# Mutating a minibinder against a leucine-rich repeat protein

The target was a leucine-rich repeat (LRR) protein from Bacteroidota.

Target sequence: MNEKKFSKEEQKFWQRYFRIEKLEDIPQEWSILGGYGFGDDQTDEYIYFVSLRVPILREIILKESYVTDEGVKHMSVFEELKLLYLRKHKAITKKSIPYFNEMKSLESLNITKTNITLTDLHELLDNQNLREVFIDSEENEENILEKAFALKERMPNCNIYLDTCFTTENNGDPIDPIF

Starting binder: RRTFMERQILYEIYRQVQREFGGFPYAGENDEAAVRAAFVEKAKERGIKDPEAAFDELKKKVEDLLR

This is the structural model for those sequences.
Amino acid sequence: MNEKKFSKEEQKFWQRYFRIEKLEDIPQEWSILGGYGFGDDQTDEYIYFVSLRVPILREIILKESYVTDEGVKHMSVFEELKLLYLRKHKAITKKSIPYFNEMKSLESLNITKTNITLTDLHELLDNQNLREVFIDSEENEENILEKAFALKERMPNCNIYLDTCFTTENNGDPIDPIF
Amino acid sequence: RRTFMERQILYEIYRQVQREFGGFPYAGENDEAAVRAAFVEKAKERGIKDPEAAFDELKKKVEDLLR
Repeated sequence: MNEKKFSKEEQKFWQRYFRIEKLEDIPQEWSILGGYGFGDDQTDEYIYFVSLRVPILREIILKESYVTDEGVKHMSVFEELKLLYLRKHKAITKKSIPYFNEMKSLESLNITKTNITLTDLHELLDNQNLREVFIDSEENEENILEKAFALKERMPNCNIYLDTCFTTENNGDPIDPIF
Repeated sequence: RRTFMERQILYEIYRQVQREFGGFPYAGENDEAAVRAAFVEKAKERGIKDPEAAFDELKKKVEDLLR
């Protein structure tokens, strides 16, 4: 059951970003949040307000927004979230990994150019629904191949993409996962 | 310019075309023209204003994500 009335702050958010004045006018299923490309302006509060009213959100694409680990926490409530693209979010750290593990519909996770390392994933990531993960290696990171292989053994249905954020090149040729 | 609901519909069409062709705006053996034609047809069916412009706008956004 959704709350039947907006707080004043909530009403201002929905009116400002979506021109929605009534709670019943909020679409209950979204295909996408974000997708505007470079310099997205979403904040943790933006995600929070959406999470209060929208039960089903299938894909989130944000690049270099203001979202932090707190915003990722709010994302963990969305039903059917299957794609999470969070490239260039330096305020997203290994503290988010437990939330990724809780996202039972999650199939695709892109955390390239975040403050999460392959070592962090090796230690903490375990989501059996994941089909692909994109992560950068660090210049001085040790045992990269061993860690990526261990991650593949833990999640055998998940393709591990290292130092790339795509599965195909512009000409349509596939980019192979490291494992 | 596009409303929130229009963008939801356009994203759905984009994903449908991407699945059908194996890529967007290019897809292996298919050139852009085939992908564009399929997108535009679906956009017209869904009542999207200016479907050719919608394709170009989305193409640019996808290319921006690639950088």

All structures and binding effects described here were predicted by computation, and none was measured.

1. The first candidate changed phenylalanine 4 to histidine and glutamine 8 to tyrosine, both in helix 1. In the starting binder, the initial reference, Phe4 lay against target Phe18, Pro27 and Trp30, while Gln8 touched Trp30 and hydrogen-bonded to the target backbone at Ser31 and Ile32. When these mutations were modeled, the complex was destabilized. The binder could not be placed reliably, and either lost nonpolar packing or lost hydrogen bonds might have been responsible.

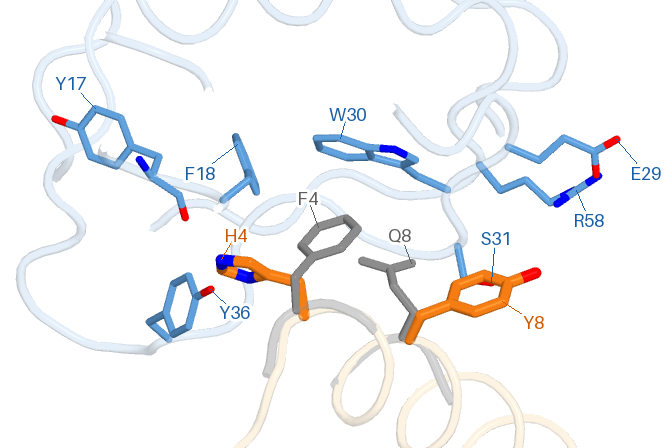
Phenylalanine 4 to histidine and glutamine 8 to tyrosine, overlaid on the reference pose, with old side chains gray, new ones orange and target residues, including Phe18, Trp30 and Ser31, blue. Here and below, any dashes link polar atoms that lie close in one sampled model; the text counts only contacts that most of the models share.

2. The next mutation, phenylalanine 4 to lysine, replaced only the ring facing target Phe18, Pro27 and Trp30. In this model, it appeared to leave the binder worse at binding. No dependable arrangement emerged, plausibly because a flexible, charged chain could not replace an aromatic ring on this nonpolar patch.

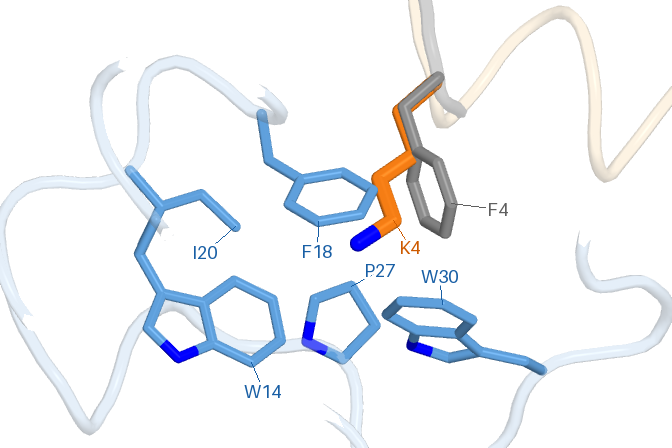
Phenylalanine 4 to lysine, overlaid on the reference pose beside target Phe18, Pro27 and Trp30.

3. Arginine 7 to glutamine, in helix 1, was paired with arginine 67 to lysine at the C-terminus. Arg7 had rested on target Tyr36, and Arg67 had grazed target Lys63, Arg87 and Lys88. For this candidate, predicted affinity rose, and it became the reference. Gln7 made no consistent contact, Lys67 brushed target Lys63 and Lys88, and binder Arg19 approached the like-charged target Lys82. These contacts did not explain the gain.

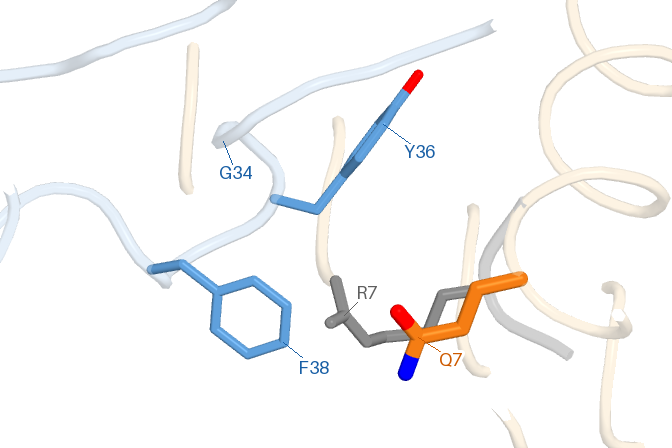
Arginine 7 to glutamine, near target Tyr36 and Phe38.

4. Tyrosine 11 to valine was combined with phenylalanine 24 to glutamine. Tyr11, in helix 1, had contacted target Ser31, Ile32, Tyr36, Glu59 and Ile61, hydrogen-bonding to Glu59; loop residue Phe24 had no regular partner on the target. Introduced together, the mutations were a large setback for predicted binding. The binder's placement became uncertain. Removing the tyrosine's ring and hydroxyl seemed the likelier cause, although neither mutation was tested alone.

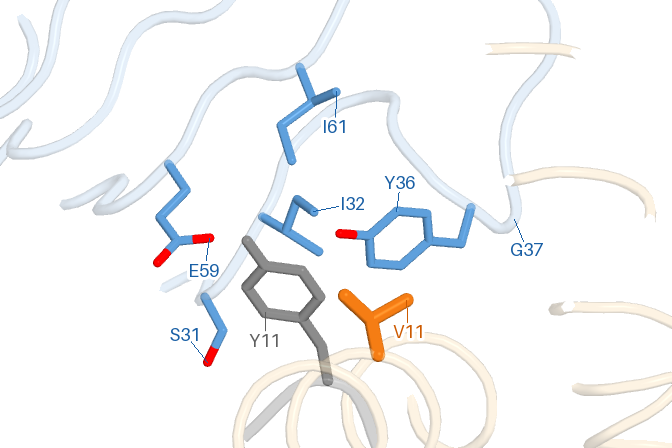
Tyrosine 11 to valine, with target Ser31, Ile32, Glu59 and Ile61.

5. Phenylalanine 4 to methionine altered the side chain resting on target Phe18, Pro27 and Trp30. In the computational screen, it was predicted to weaken binding greatly. No reliable complex was found. Since methionine is also nonpolar, the patch probably favored a flat, rigid ring over hydrophobicity alone.

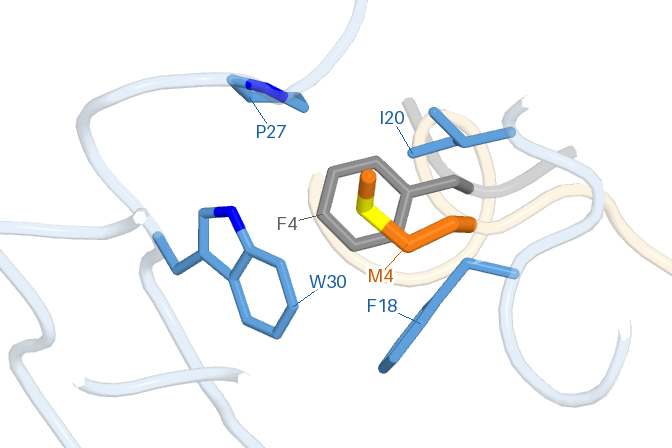
Phenylalanine 4 to methionine, with target Phe18, Pro27 and Trp30.

6. This candidate carried proline 25 to isoleucine and leucine 65 to tyrosine. Loop residue Pro25 had no lasting target contact, whereas Leu65, in helix 3, sat against target Ile61, Lys63 and Tyr85. When the pair was modeled, the complex was strongly destabilized. Ile25 remained unengaged, and Tyr65 added target Tyr36 to its neighbors, but the binder shifted and its Arg15 lost packing against target Glu59. The larger ring may have fitted poorly, though replacing proline could also have altered the loop.

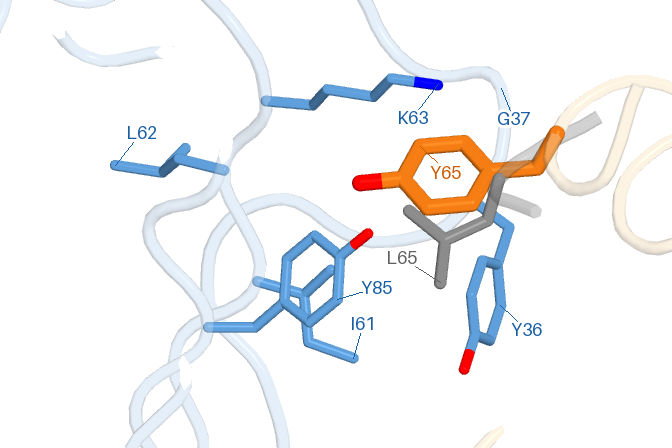
Leucine 65 to tyrosine, among target Tyr36, Ile61, Lys63 and Tyr85.

7. Leucine 66 to glutamine changed a helix 3 residue that had touched target Phe166 in the starting binder but had no firm contact in the reference. In this model, the mutation appeared to improve binding, and it was carried forward. Gln66 packed against target Cys165 and Phe166, and its backbone hydrogen-bonded to target Arg87. Binder Tyr26, Glu57 and Leu58 also reached target Asn170, Tyr36 and Phe38, respectively. A polar side chain may have let the helix end settle more favorably.

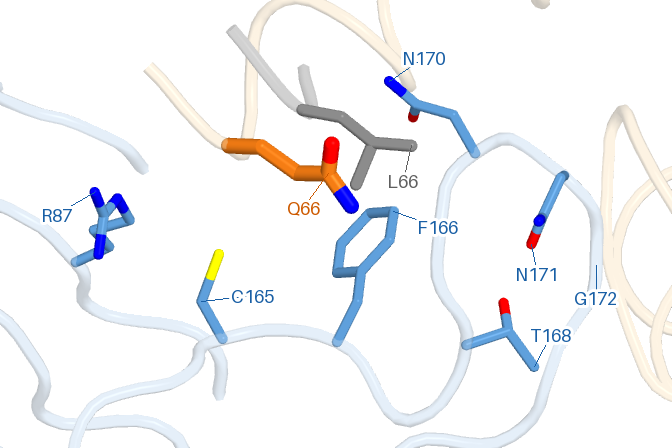
Leucine 66 to glutamine, beside target Arg87, Cys165 and Phe166.

8. Methionine 5 to leucine and arginine 15 to glutamine both lay in helix 1. Met5 had only skimmed target Pro27, while Arg15 had packed against target Glu59 and formed a salt bridge with it. For this candidate, predicted affinity fell sharply. The model gave no trustworthy placement. Neutral glutamine cannot form a salt bridge, a plausible cause that could not be separated from the change at position 5.

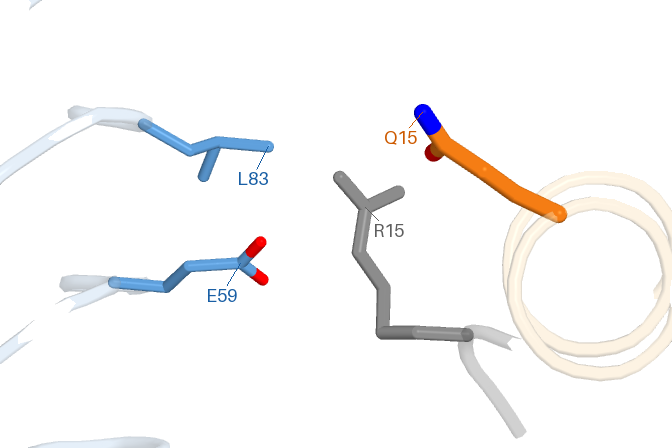
Arginine 15 to glutamine, overlaid on the reference pose near target Glu59 and Leu83.

9. Arginine 15 to lysine came with phenylalanine 55 to isoleucine. Arg15 had paired with target Glu59, and Phe55, in helix 3, had lightly touched target Tyr36. In this binder, the mutations were a major setback for predicted binding. Lys15 kept the salt bridge, but Ile55 made no steady contact, and packing elsewhere against target Tyr36, Phe38 and Asn170 was reduced. Arginine's broad charged group, or Phe55's support of the binder's fold, may have mattered.

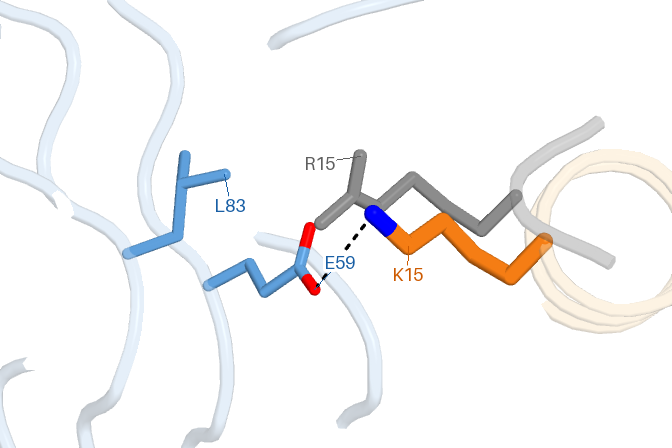
Arginine 15 to lysine, with target Glu59 and Leu83.

10. Tyrosine 26 to tryptophan accompanied leucine 65 to tyrosine. Loop residue Tyr26 had touched target Asn170. Leu65 now lay among target Phe38, Ile61, Lys63, Tyr85 and Phe166, its backbone hydrogen-bonded to Tyr85 and Arg87. The screen predicted much weaker binding. Trp26 lost its contact and the binder moved. Tyr65 hydrogen-bonded to target Asp40 and Lys63 but gave up Phe38, Phe166 and the earlier backbone bonds, suggesting that new polar contacts did not repay the lost fit.

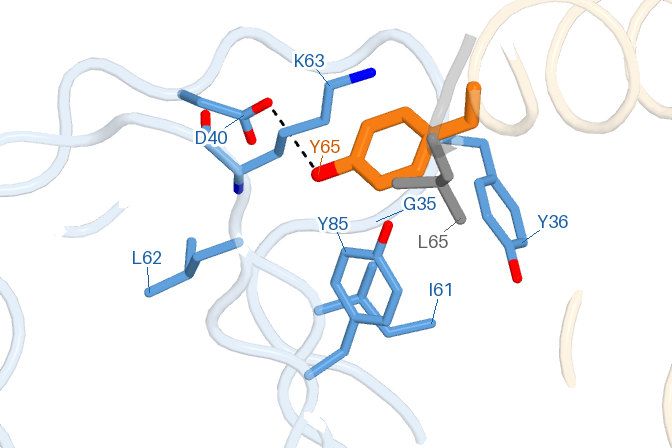
Leucine 65 to tyrosine, with target Tyr36, Asp40, Lys63 and Tyr85.

11. Tyrosine 14 to lysine was joined by leucine 65 to phenylalanine. Tyr14, in helix 1, had grazed target Phe38, and Leu65 had occupied the site around target Ile61, Tyr85 and Phe166. When both were modeled, the complex was destabilized. Lys14 hydrogen-bonded to target Tyr36, but the binder shifted, and Phe65 lost target Phe38, Phe166 and the backbone bonds to Tyr85 and Arg87. A ring at position 65 may again have displaced the helix.

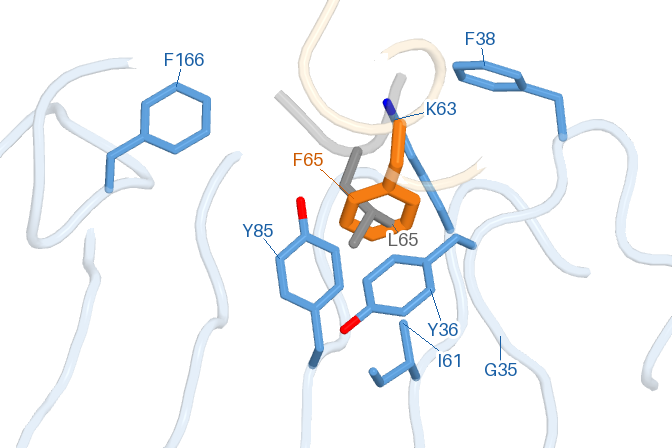
Leucine 65 to phenylalanine, among target Tyr36, Ile61, Tyr85 and Phe166.

12. Leucine 65 to aspartate put a charge where leucine had met target Phe38, Ile61, Lys63, Tyr85 and Phe166. In this model, it appeared to leave the binder far worse at binding. In a shifted complex, Asp65 touched target Tyr36 and formed a salt bridge with target Lys63, which apparently could not compensate for the lost nonpolar packing.

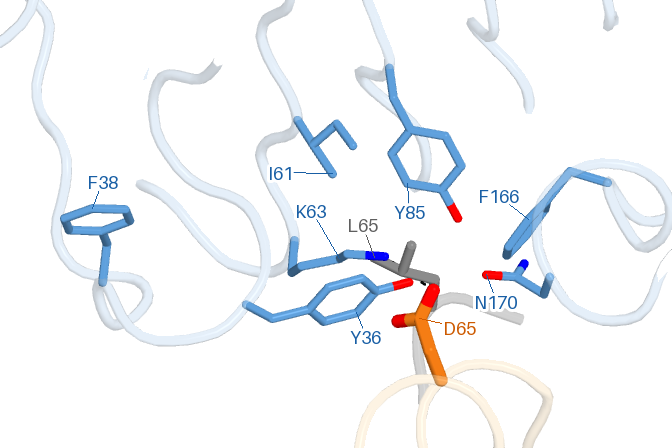
Leucine 65 to aspartate, near target Tyr36, Ile61, Lys63 and Tyr85.

13. Lysine 61 to methionine changed a helix 3 residue lying along target Tyr36, Gly37 and Phe38. For this candidate, predicted affinity rose, making it the new reference. Met61 rested on target Gly35 and Tyr36, although some contacts with target Phe38 and Asn170 disappeared elsewhere. Methionine probably suited this uncharged loop because it offered similar reach without the cost of partly burying a charge.

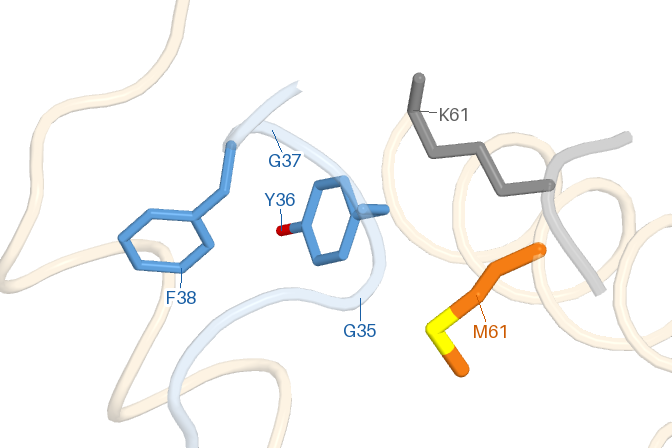
Lysine 61 to methionine, beside target Gly35, Tyr36, Gly37 and Phe38.

14. Leucine 65 to isoleucine moved the branch point of the side chain contacting target Ile61, Tyr85 and Phe166. Introduced alone, it was a large setback for predicted binding. Ile65 kept target Ile61 and Tyr85 but exchanged Phe166 for Phe38, and binder Val62 also left Phe166 as the binder moved. Because size and hydrophobicity hardly changed, leucine's shape seemed decisive.

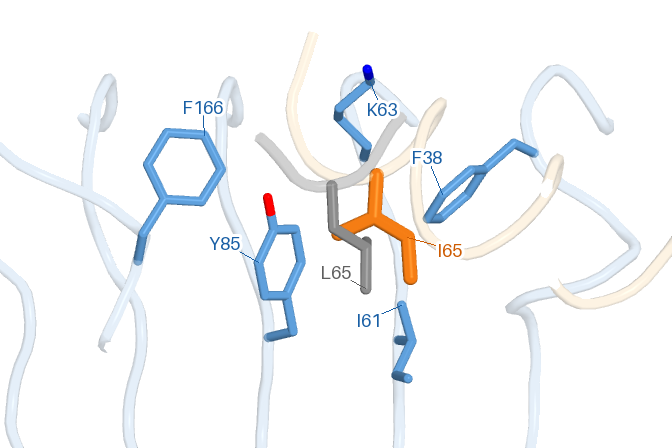
Leucine 65 to isoleucine, with target Phe38, Ile61, Tyr85 and Phe166.

15. Arginine 15 to lysine was combined with leucine 65 to phenylalanine. Arg15 had bridged to target Glu59, and Leu65 had contacted target Ile61, Tyr85 and Phe166. In the screen, the pair was predicted to weaken binding greatly. The salt bridge persisted and Phe65 reached target Gly35 and Lys63, but both Phe65 and binder Val62 lacked contact with target Phe166. That loss may have contributed, though neither mutation was isolated.

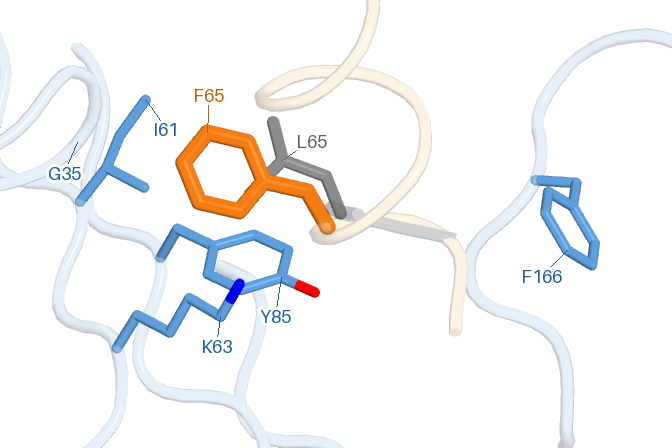
Leucine 65 to phenylalanine, with target Gly35, Ile61, Lys63, Tyr85 and Phe166.

16. Glutamate 29 to lysine reversed the charge of a loop residue that had no consistent target contact. When it was modeled, the complex was destabilized. Lys29 only brushed target Asp173, and the binder shifted; the contacts offered no clear explanation.

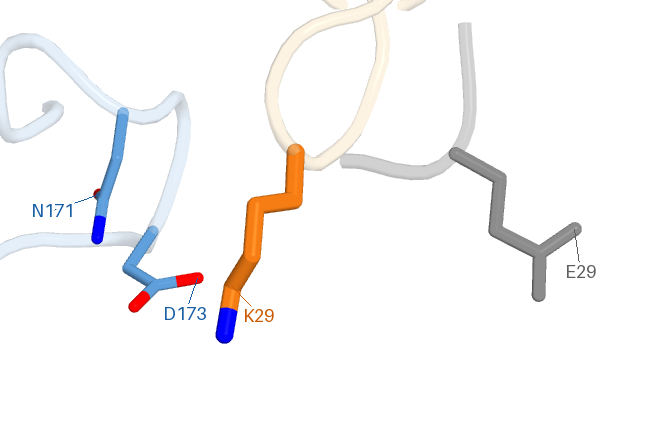
Glutamate 29 to lysine near target Asn171 and Asp173, with the reference binder overlaid on the new pose.

The best design was candidate 13, which carried arginine 7 to glutamine, lysine 61 to methionine, leucine 66 to glutamine and arginine 67 to lysine. Its interface was modeled with confidence, and its predicted binding far exceeded that of the starting binder.

Final binder: RRTFMEQQILYEIYRQVQREFGGFPYAGENDEAAVRAAFVEKAKERGIKDPEAAFDELKKMVEDLQK

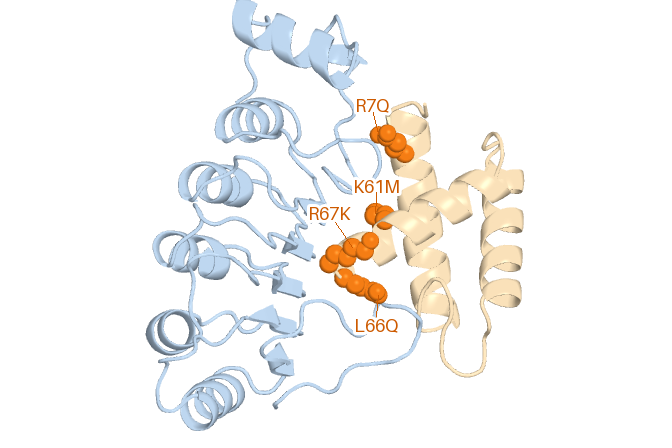
The final complex, with the target pale blue, the binder pale orange and side chains that differ from the start as orange spheres.

On helix 1, the predictions favored keeping phenylalanine at position 4, against target Phe18, Pro27 and Trp30, and avoiding flexible replacements. Binder Gln8 and Glu12 supplied hydrogen bonds around target Ser31, while Tyr11 and Arg15 engaged target Glu59 through a hydroxyl and a positive charge. The case for these residues was less direct, since positions 8, 11 and 15 were changed only alongside other mutations and position 12 was never varied.

On helix 3, the predictions favored uncharged methionine at position 61 beside target Gly35 and Tyr36, glutamine at 66 beside target Phe166, and specifically leucine at 65 against target Ile61, Tyr85 and Phe166. Every candidate with an aromatic, acidic or differently branched residue at position 65 was predicted to bind more weakly, even when it gained a hydrogen bond or salt bridge.